Client: The target is an archaeal protein with a ribosomal L7Ae/L30e/S12e/Gadd45 domain: MSVKELKEGIEEGKVVFGIKQALKVGKKAKNIFIAKDTRDSTVEKLEKAELAFDVLKSKEDLTKELNLDFACEVFCLYQGVSHKGAK

The starting binder is a nanobody: QVQLVESGGALVQPGGSLRLSCAASGFTVSTAYMRWYRQAPGKEREWVAAISSDGSYTTYEDSVKGRFTISRDDARNTVYLQMNSLKPEDTAVYYCAAIVKLRAPGTSRPEWYNHWGQGTQVTVSS

Folding the sequences together gives this model.
Amino acid sequence: MSVKELKEGIEEGKVVFGIKQALKVGKKAKNIFIAKDTRDSTVEKLEKAELAFDVLKSKEDLTKELNLDFACEVFCLYQGVSHKGAK
Amino acid sequence: QVQLVESGGALVQPGGSLRLSCAASGFTVSTAYMRWYRQAPGKEREWVAAISSDGSYTTYEDSVKGRFTISRDDARNTVYLQMNSLKPEDTAVYYCAAIVKLRAPGTSRPEWYNHWGQGTQVTVSS
């Protein structure tokens, strides 16, 4: 629900980035977050996939606060083992 | 001037049923992504149910599937949560939420915003 939760998930390797990756995780997601300047077409994809999401800050603000090298509209936090470390 | 007002929260026995209502004003529910969340004491707020903007799809958190039903009455601009087979674990403050695209003062274009109601208490206890 908050940028803090998302930041902690990134540090733990529990976040995937972007609409395509979020759709792959799907209903296994613990939380899905979008930037407030996310495109309508991206939001429509989440809705049609029947995925709940919360709205955070702008892409620019999230890039700065999360210390990212890229702008991102969609962030997907999942439960369980890290994607990178899974299996 | 977006406003969401929940009602219908009560004390019920395990196995009981409740219907929560969320009256919306300042926007039309059919143009928004309407949701229910809940927050139990000492826990973070969690998503419970969502309904698509055109009302054609509903989705639920796993622990409530088959017991809870989200629905919408566009004529009354109201969203509902029918809760059946209630368990003590369902005890929480339930919040109606809307994700609406609005132009805020000082912005150059519309953006997505969360809006929340005040919450309504549901207590499931003997």

Where do they meet?

Consultant: At a target helix carrying Asp40, Val43, Glu47 and Lys48, and the flanking loops, Lys36 to Thr38 and Glu50 to Val55. Numbering is sequential along each chain and follows no antibody scheme. All structures and effects on binding are computed, not measured. Each design mutates the best nanobody so far, the parent.

Client: Arg35 in CDR1 touches target Phe53 and hydrogen-bonds to its backbone, while Tyr57 in CDR2 rests against target Glu50. Weaker or stronger with Arg35 to Val and Tyr57 to Phe?

Consultant: Neither, by prediction, so the parent stays. Val35 has no lasting contact, and Phe57 lies against target Glu47 and Lys48. Losses and gains may cancel.

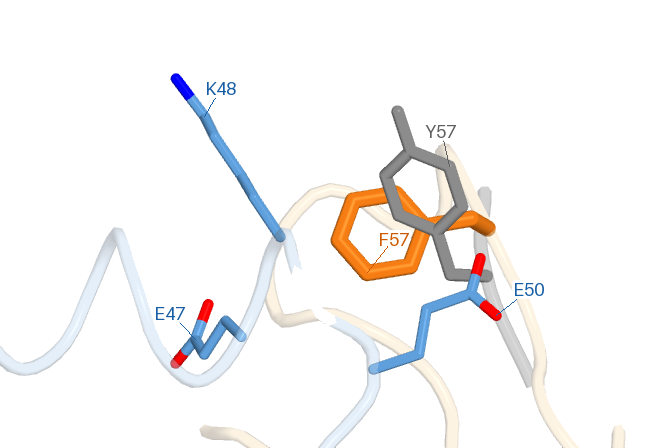
Tyr57 to Phe, with the old side chain gray, the new one orange, and target Glu47, Lys48 and Glu50 blue. These views use one predicted model apiece and draw its polar contacts as dashes; some don't hold up in repeat predictions, and the text doesn't count them.

Client: Glu111 in CDR3 forms a salt bridge with target Lys36. Is Glu111 to Arg predicted to bind more strongly?

Consultant: No, more weakly. Arginine reaches target Lys36 and Asp37, but the bridge is gone. That lysine probably prefers a negative partner.

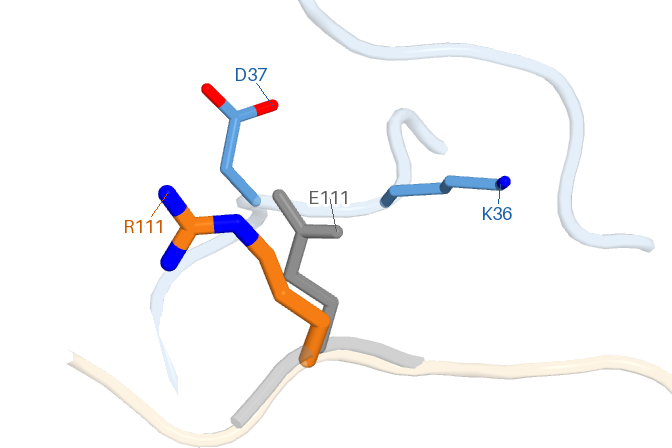
Glu111 to Arg beside target Lys36 and Asp37.

Client: Thr58 in CDR2 has no stable contact. Does Thr58 to Asn tend to improve or spoil binding?

Consultant: It is predicted to do neither and is not kept. Asn58 also stays clear of the target, which likely explains the indifference.

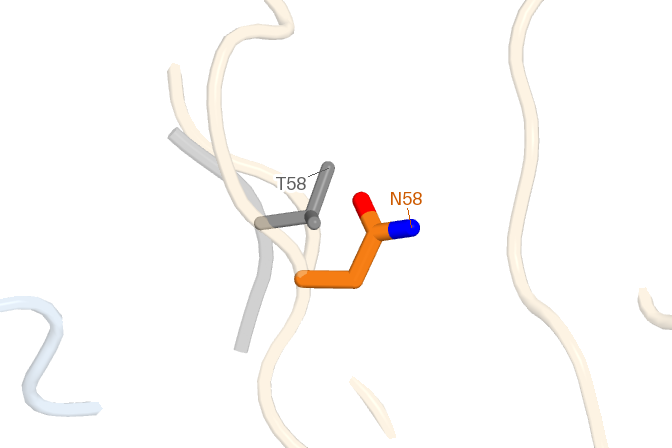
Thr58 to Asn, with no target residue nearby.

Client: Trp112 in CDR3 nestles among target Ile34, Lys36, Thr38, Asp40, Val43 and Val55, hydrogen-bonding to the Lys36 and Thr38 backbones. Weaker or stronger with Trp112 to Val, plus the salt-bridging Glu111 to Trp?

Consultant: Far weaker in the prediction, with no reliable placement of the binder. Losing a large ring and a charge pair together probably removes too much support.

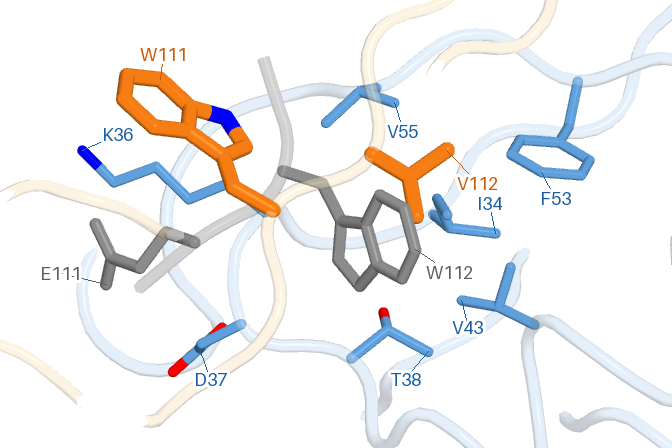
Trp112 to Val and Glu111 to Trp near target Lys36, Asp37, Val43 and Val55.

Client: Ser52 in CDR2 grazes target Glu47, and Tyr113 in CDR3 just brushes target Lys36. Are Ser52 to Asp and Tyr113 to Lys predicted to strengthen binding?

Consultant: No, they are expected to weaken it. Neither new residue holds a contact. Each puts a charge near a like one on the target, so either could be repelled.

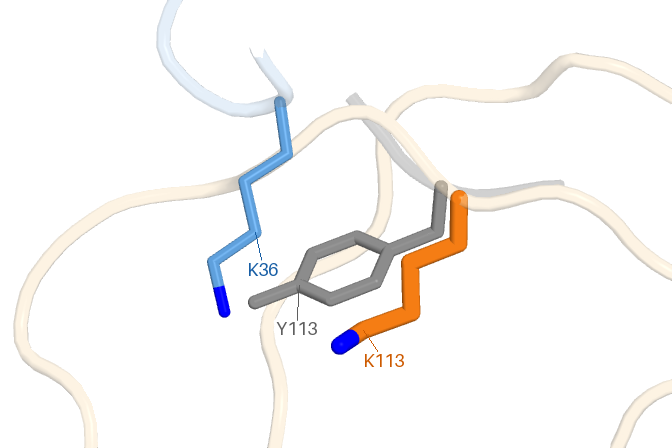
Tyr113 to Lys near target Lys36.

Client: Take Tyr57 to Asn, beside target Glu50, with Trp112 to Ala, against target Val43 and Val55. Does that improve or spoil binding?

Consultant: It spoils predicted binding badly, leaving no trustworthy arrangement to inspect. Alanine presumably leaves the tryptophan's space empty, though losing Tyr57 may contribute.

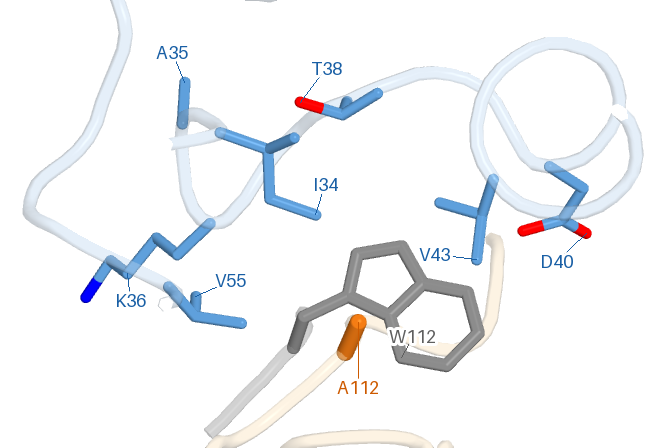
Trp112 to Ala among target Ile34, Lys36, Val43 and Val55.

Client: In CDR3, Lys101 forms a salt bridge with target Asp40, and Leu102 has no regular partner. Weaker or stronger with Lys101 to Arg and Leu102 to Glu?

Consultant: Stronger, as computed, and this becomes the parent. Arg101 keeps the bridge, Glu102 stays free, and binder Arg35 gains a salt bridge to target Asp54. Arginine's broad charged group may suit Asp40 better, but neither mutation can be credited alone.

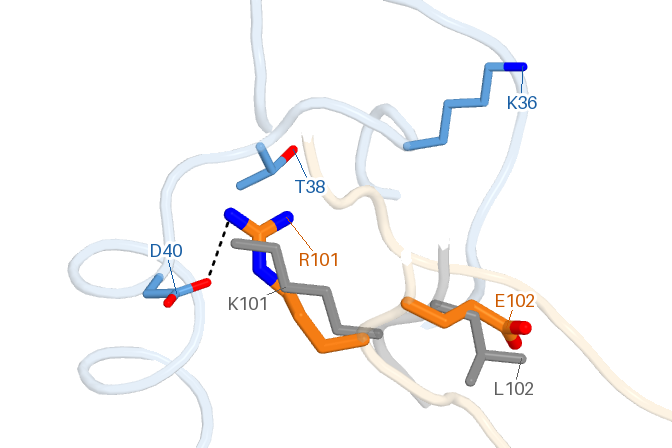
Lys101 to Arg and Leu102 to Glu, with target Lys36, Thr38 and Asp40.

Client: Tyr57 now touches target Glu47 and Glu50, and Asn114 in CDR3 hydrogen-bonds to the backbone of target Val55. Are Tyr57 to Ile and Asn114 to Val predicted to strengthen binding?

Consultant: No, the prediction is weaker. Ile57 reaches only Glu50, Val114 touches Val55 without the hydrogen bond, and binder Arg35 loses its salt bridge. These nonpolar contacts seem a poor exchange for the ring and the amide.

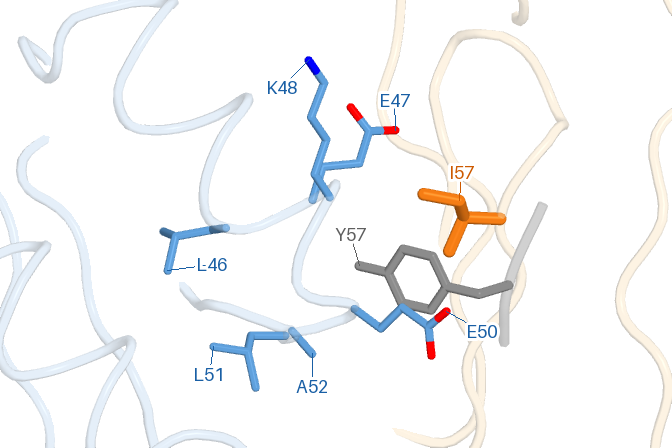
Tyr57 to Ile near target Glu47, Lys48 and Glu50.

Client: What about Tyr57 to Lys, by those same glutamates, with Trp112 to Glu, by the target's two valines and Asp40? Is binding improved or spoiled?

Consultant: Severely spoiled in the prediction, with no dependable binding position. Glutamate probably fares badly between nonpolar side chains and another acid, although its effect is not separated from the lysine's.

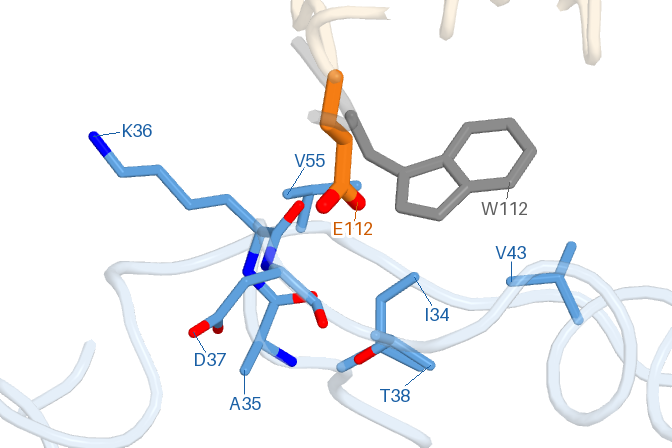
Trp112 to Glu, laid onto the parent's pose, near target Ile34, Lys36, Val43 and Val55.

Client: Weaker or stronger with Trp112 to Tyr alone, replacing the ring that hydrogen-bonds to the backbone of target Thr38?

Consultant: Predicted stronger, so it is carried forward. Tyr112 gives up that bond but keeps the backbone pairing with target Lys36, still covers Val43 and Val55, and hydrogen-bonds to Asp40. Binder Arg109 also gains a bond to the backbone of target Asp37. Tyrosine likely suits a nonpolar patch with an acidic edge, offering a ring to one and a hydroxyl to the other.

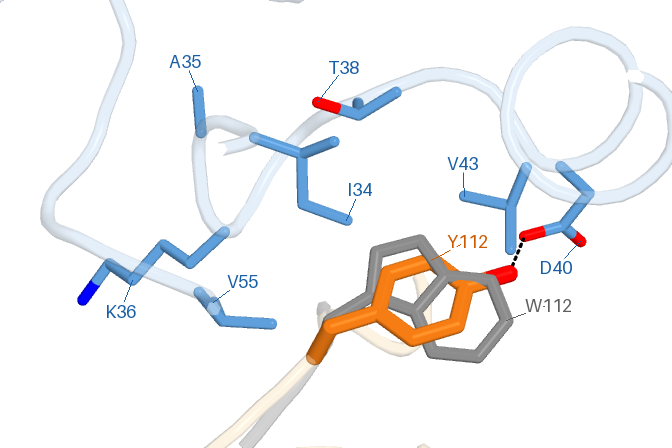
Trp112 to Tyr among target Lys36, Thr38, Asp40, Val43 and Val55.

Client: Neither Thr28 in CDR1 nor Ser56 in CDR2 holds a contact. Is a design with Thr28 to Ser and Ser56 to Arg predicted to bind more strongly?

Consultant: Yes, and it becomes the parent. The new residues make no steady contacts to explain this. Elsewhere, binder Tyr33 and Thr59 gain hydrogen bonds to the backbones of target Leu51 and Glu50, respectively, while Tyr33 loses its bond to target Glu47. Arg56 might help through longer-range attraction to this acidic surface, but its share is not isolated.

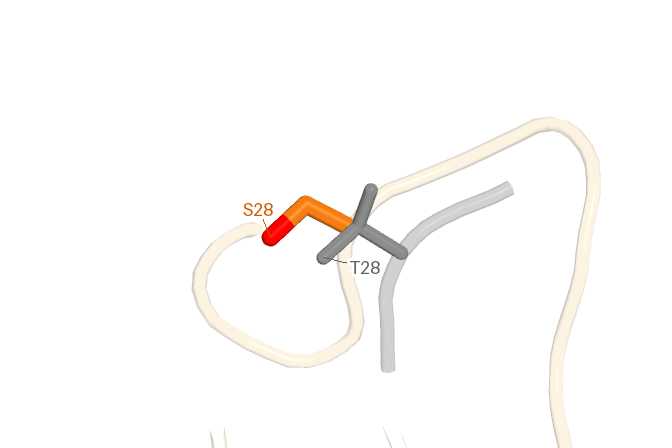
Thr28 to Ser, with no target residue close enough to show.

Client: Pro110 in CDR3, like Arg56, has no steady partner. Do Arg56 to Ser and Pro110 to Glu improve or spoil binding?

Consultant: They are predicted to spoil it. Neither replacement engages the target, and binder Tyr33 loses its bond to target Leu51. A more negative binder, or a loop loosened without proline, could be responsible.

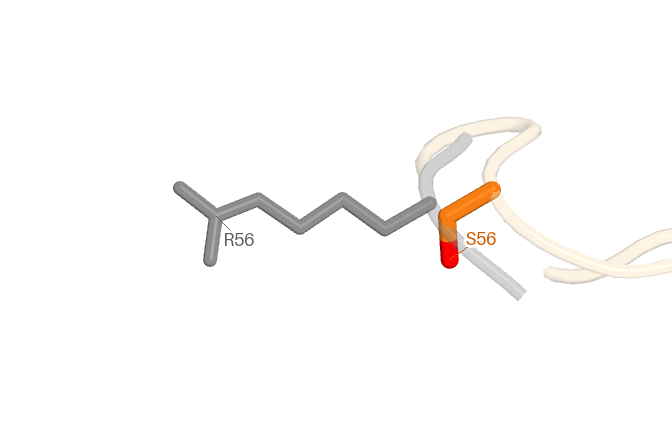
Arg56 to Ser, with no target residue in range.

Client: Besides that bond, Tyr33 in CDR1 leans on target Glu47 and Phe53, while Tyr112 bonds to target Asp40. Weaker or stronger with Tyr33 to Val and Tyr112 to Trp?

Consultant: Weaker, as modelled. Val33 retains only Phe53, and Trp112 bonds to the backbone of target Thr38 instead of to Asp40. Both changes plausibly cost something.

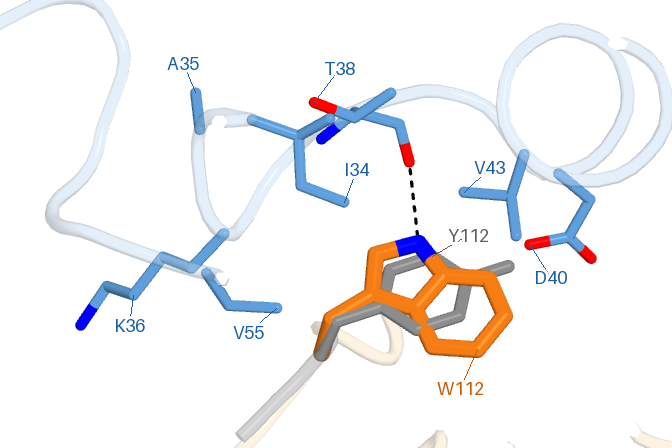
Tyr112 to Trp near target Thr38, Asp40, Val43 and Val55.

Client: Suppose Tyr112 to Trp, at target Asp40, comes with Pro110 to Glu, off the contact surface. Is stronger binding predicted?

Consultant: No, much weaker binding is predicted. Trp112 resumes its broad contacts and Glu110 finds no partner, so contacts hardly explain the size of the drop. Both designs with Glu110 lose ground, which casts suspicion on it without isolating it.

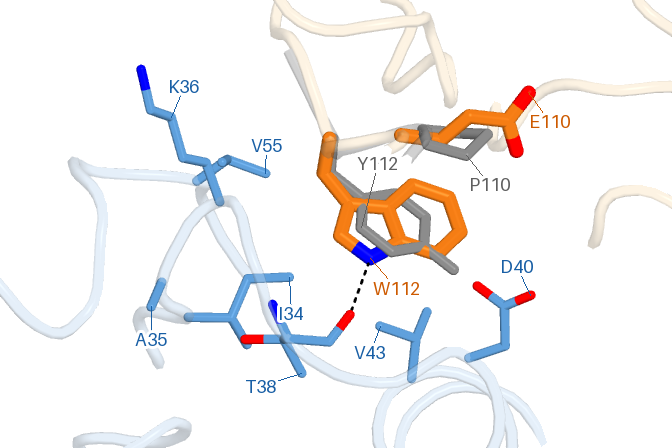
Tyr112 to Trp and Pro110 to Glu, with target Lys36, Thr38 and Asp40.

Client: Does Tyr112 to Met, replacing the ring at target Asp40, Val43 and Val55, improve or spoil binding?

Consultant: It is expected to spoil it. Methionine keeps the backbone pairing with target Lys36 and touches Ile34, Thr38 and both valines, but offers Asp40 no hydrogen bond. Nonpolar bulk alone apparently cannot match tyrosine.

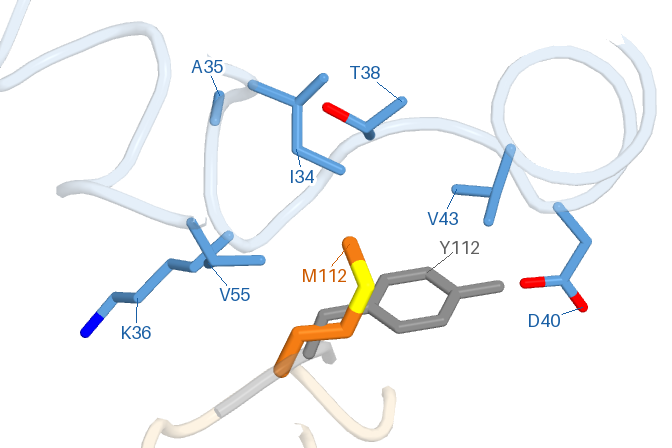
Tyr112 to Met among target Ile34, Asp40, Val43 and Val55.

Client: Ser108 in CDR3 has no lasting contact. Weaker or stronger with Ser108 to Gly, plus Tyr112 to Trp beside target Asp40?

Consultant: Weaker, by prediction. Gly108 makes no contact, and Trp112 again touches more of the target than tyrosine does but lacks the Asp40 hydrogen bond. That loss may matter, as may glycine's flexibility.

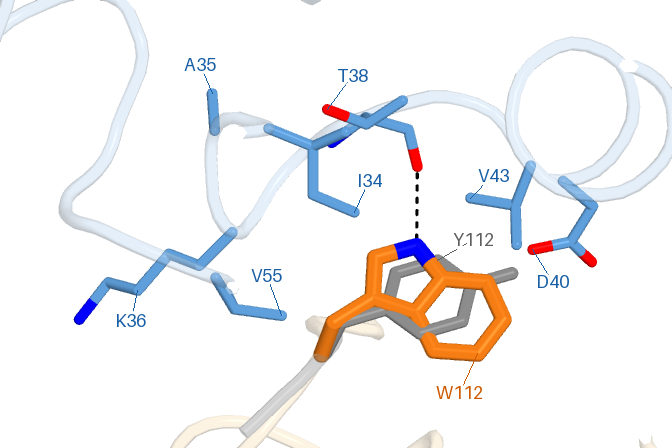
Tyr112 to Trp beside target Lys36, Thr38, Asp40 and Val43.

Client: Which design is best overall?

Consultant: The one combining Thr28 to Ser, Ser56 to Arg, Lys101 to Arg, Leu102 to Glu and Trp112 to Tyr. Its interface is confidently modelled, and its predicted binding is far better than the starting design's. Its sequence is: QVQLVESGGALVQPGGSLRLSCAASGFSVSTAYMRWYRQAPGKEREWVAAISSDGRYTTYEDSVKGRFTISRDDARNTVYLQMNSLKPEDTAVYYCAAIVRERAPGTSRPEYYNHWGQGTQVTVSS

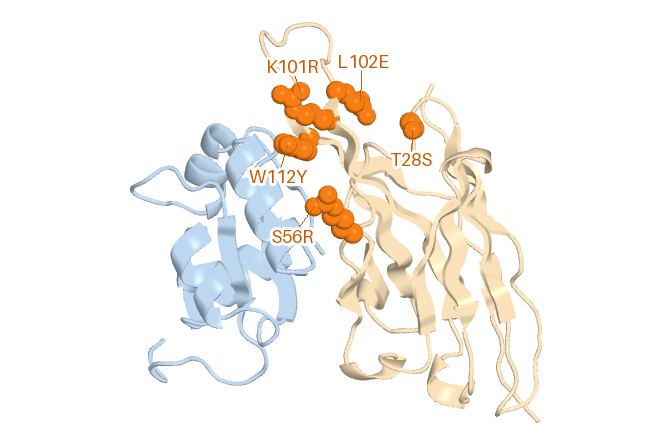
The final complex, with the target pale blue, the binder pale orange and side chains that differ from the start as orange spheres.

Client: What does this target want from a binder?

Consultant: The predictions favor an aromatic residue at binder position 112, preferably tyrosine, covering target Val43 and Val55 while bonding to Asp40. Around it they favor matched charges: Glu111 for target Lys36, and a positive side chain at 101 for target Asp40.

The best design also lays Tyr33 and Tyr57 along target Glu47, rests Ile99 on target Phe53 and Val55, and bonds to the target's loop backbone through Tyr33, Arg35, Thr59 and Asn114. Their individual worth is less certain, and Arg35 and Tyr57 can become valine and phenylalanine together with little predicted change.

The predictions disfavor arginine at 111 and methionine at 112. On the evidence of paired mutations only, they also favor keeping Arg56 and Pro110, and avoiding small or acidic residues at 112, valine at 33 or 114, and like charges near target Glu47 and Lys36.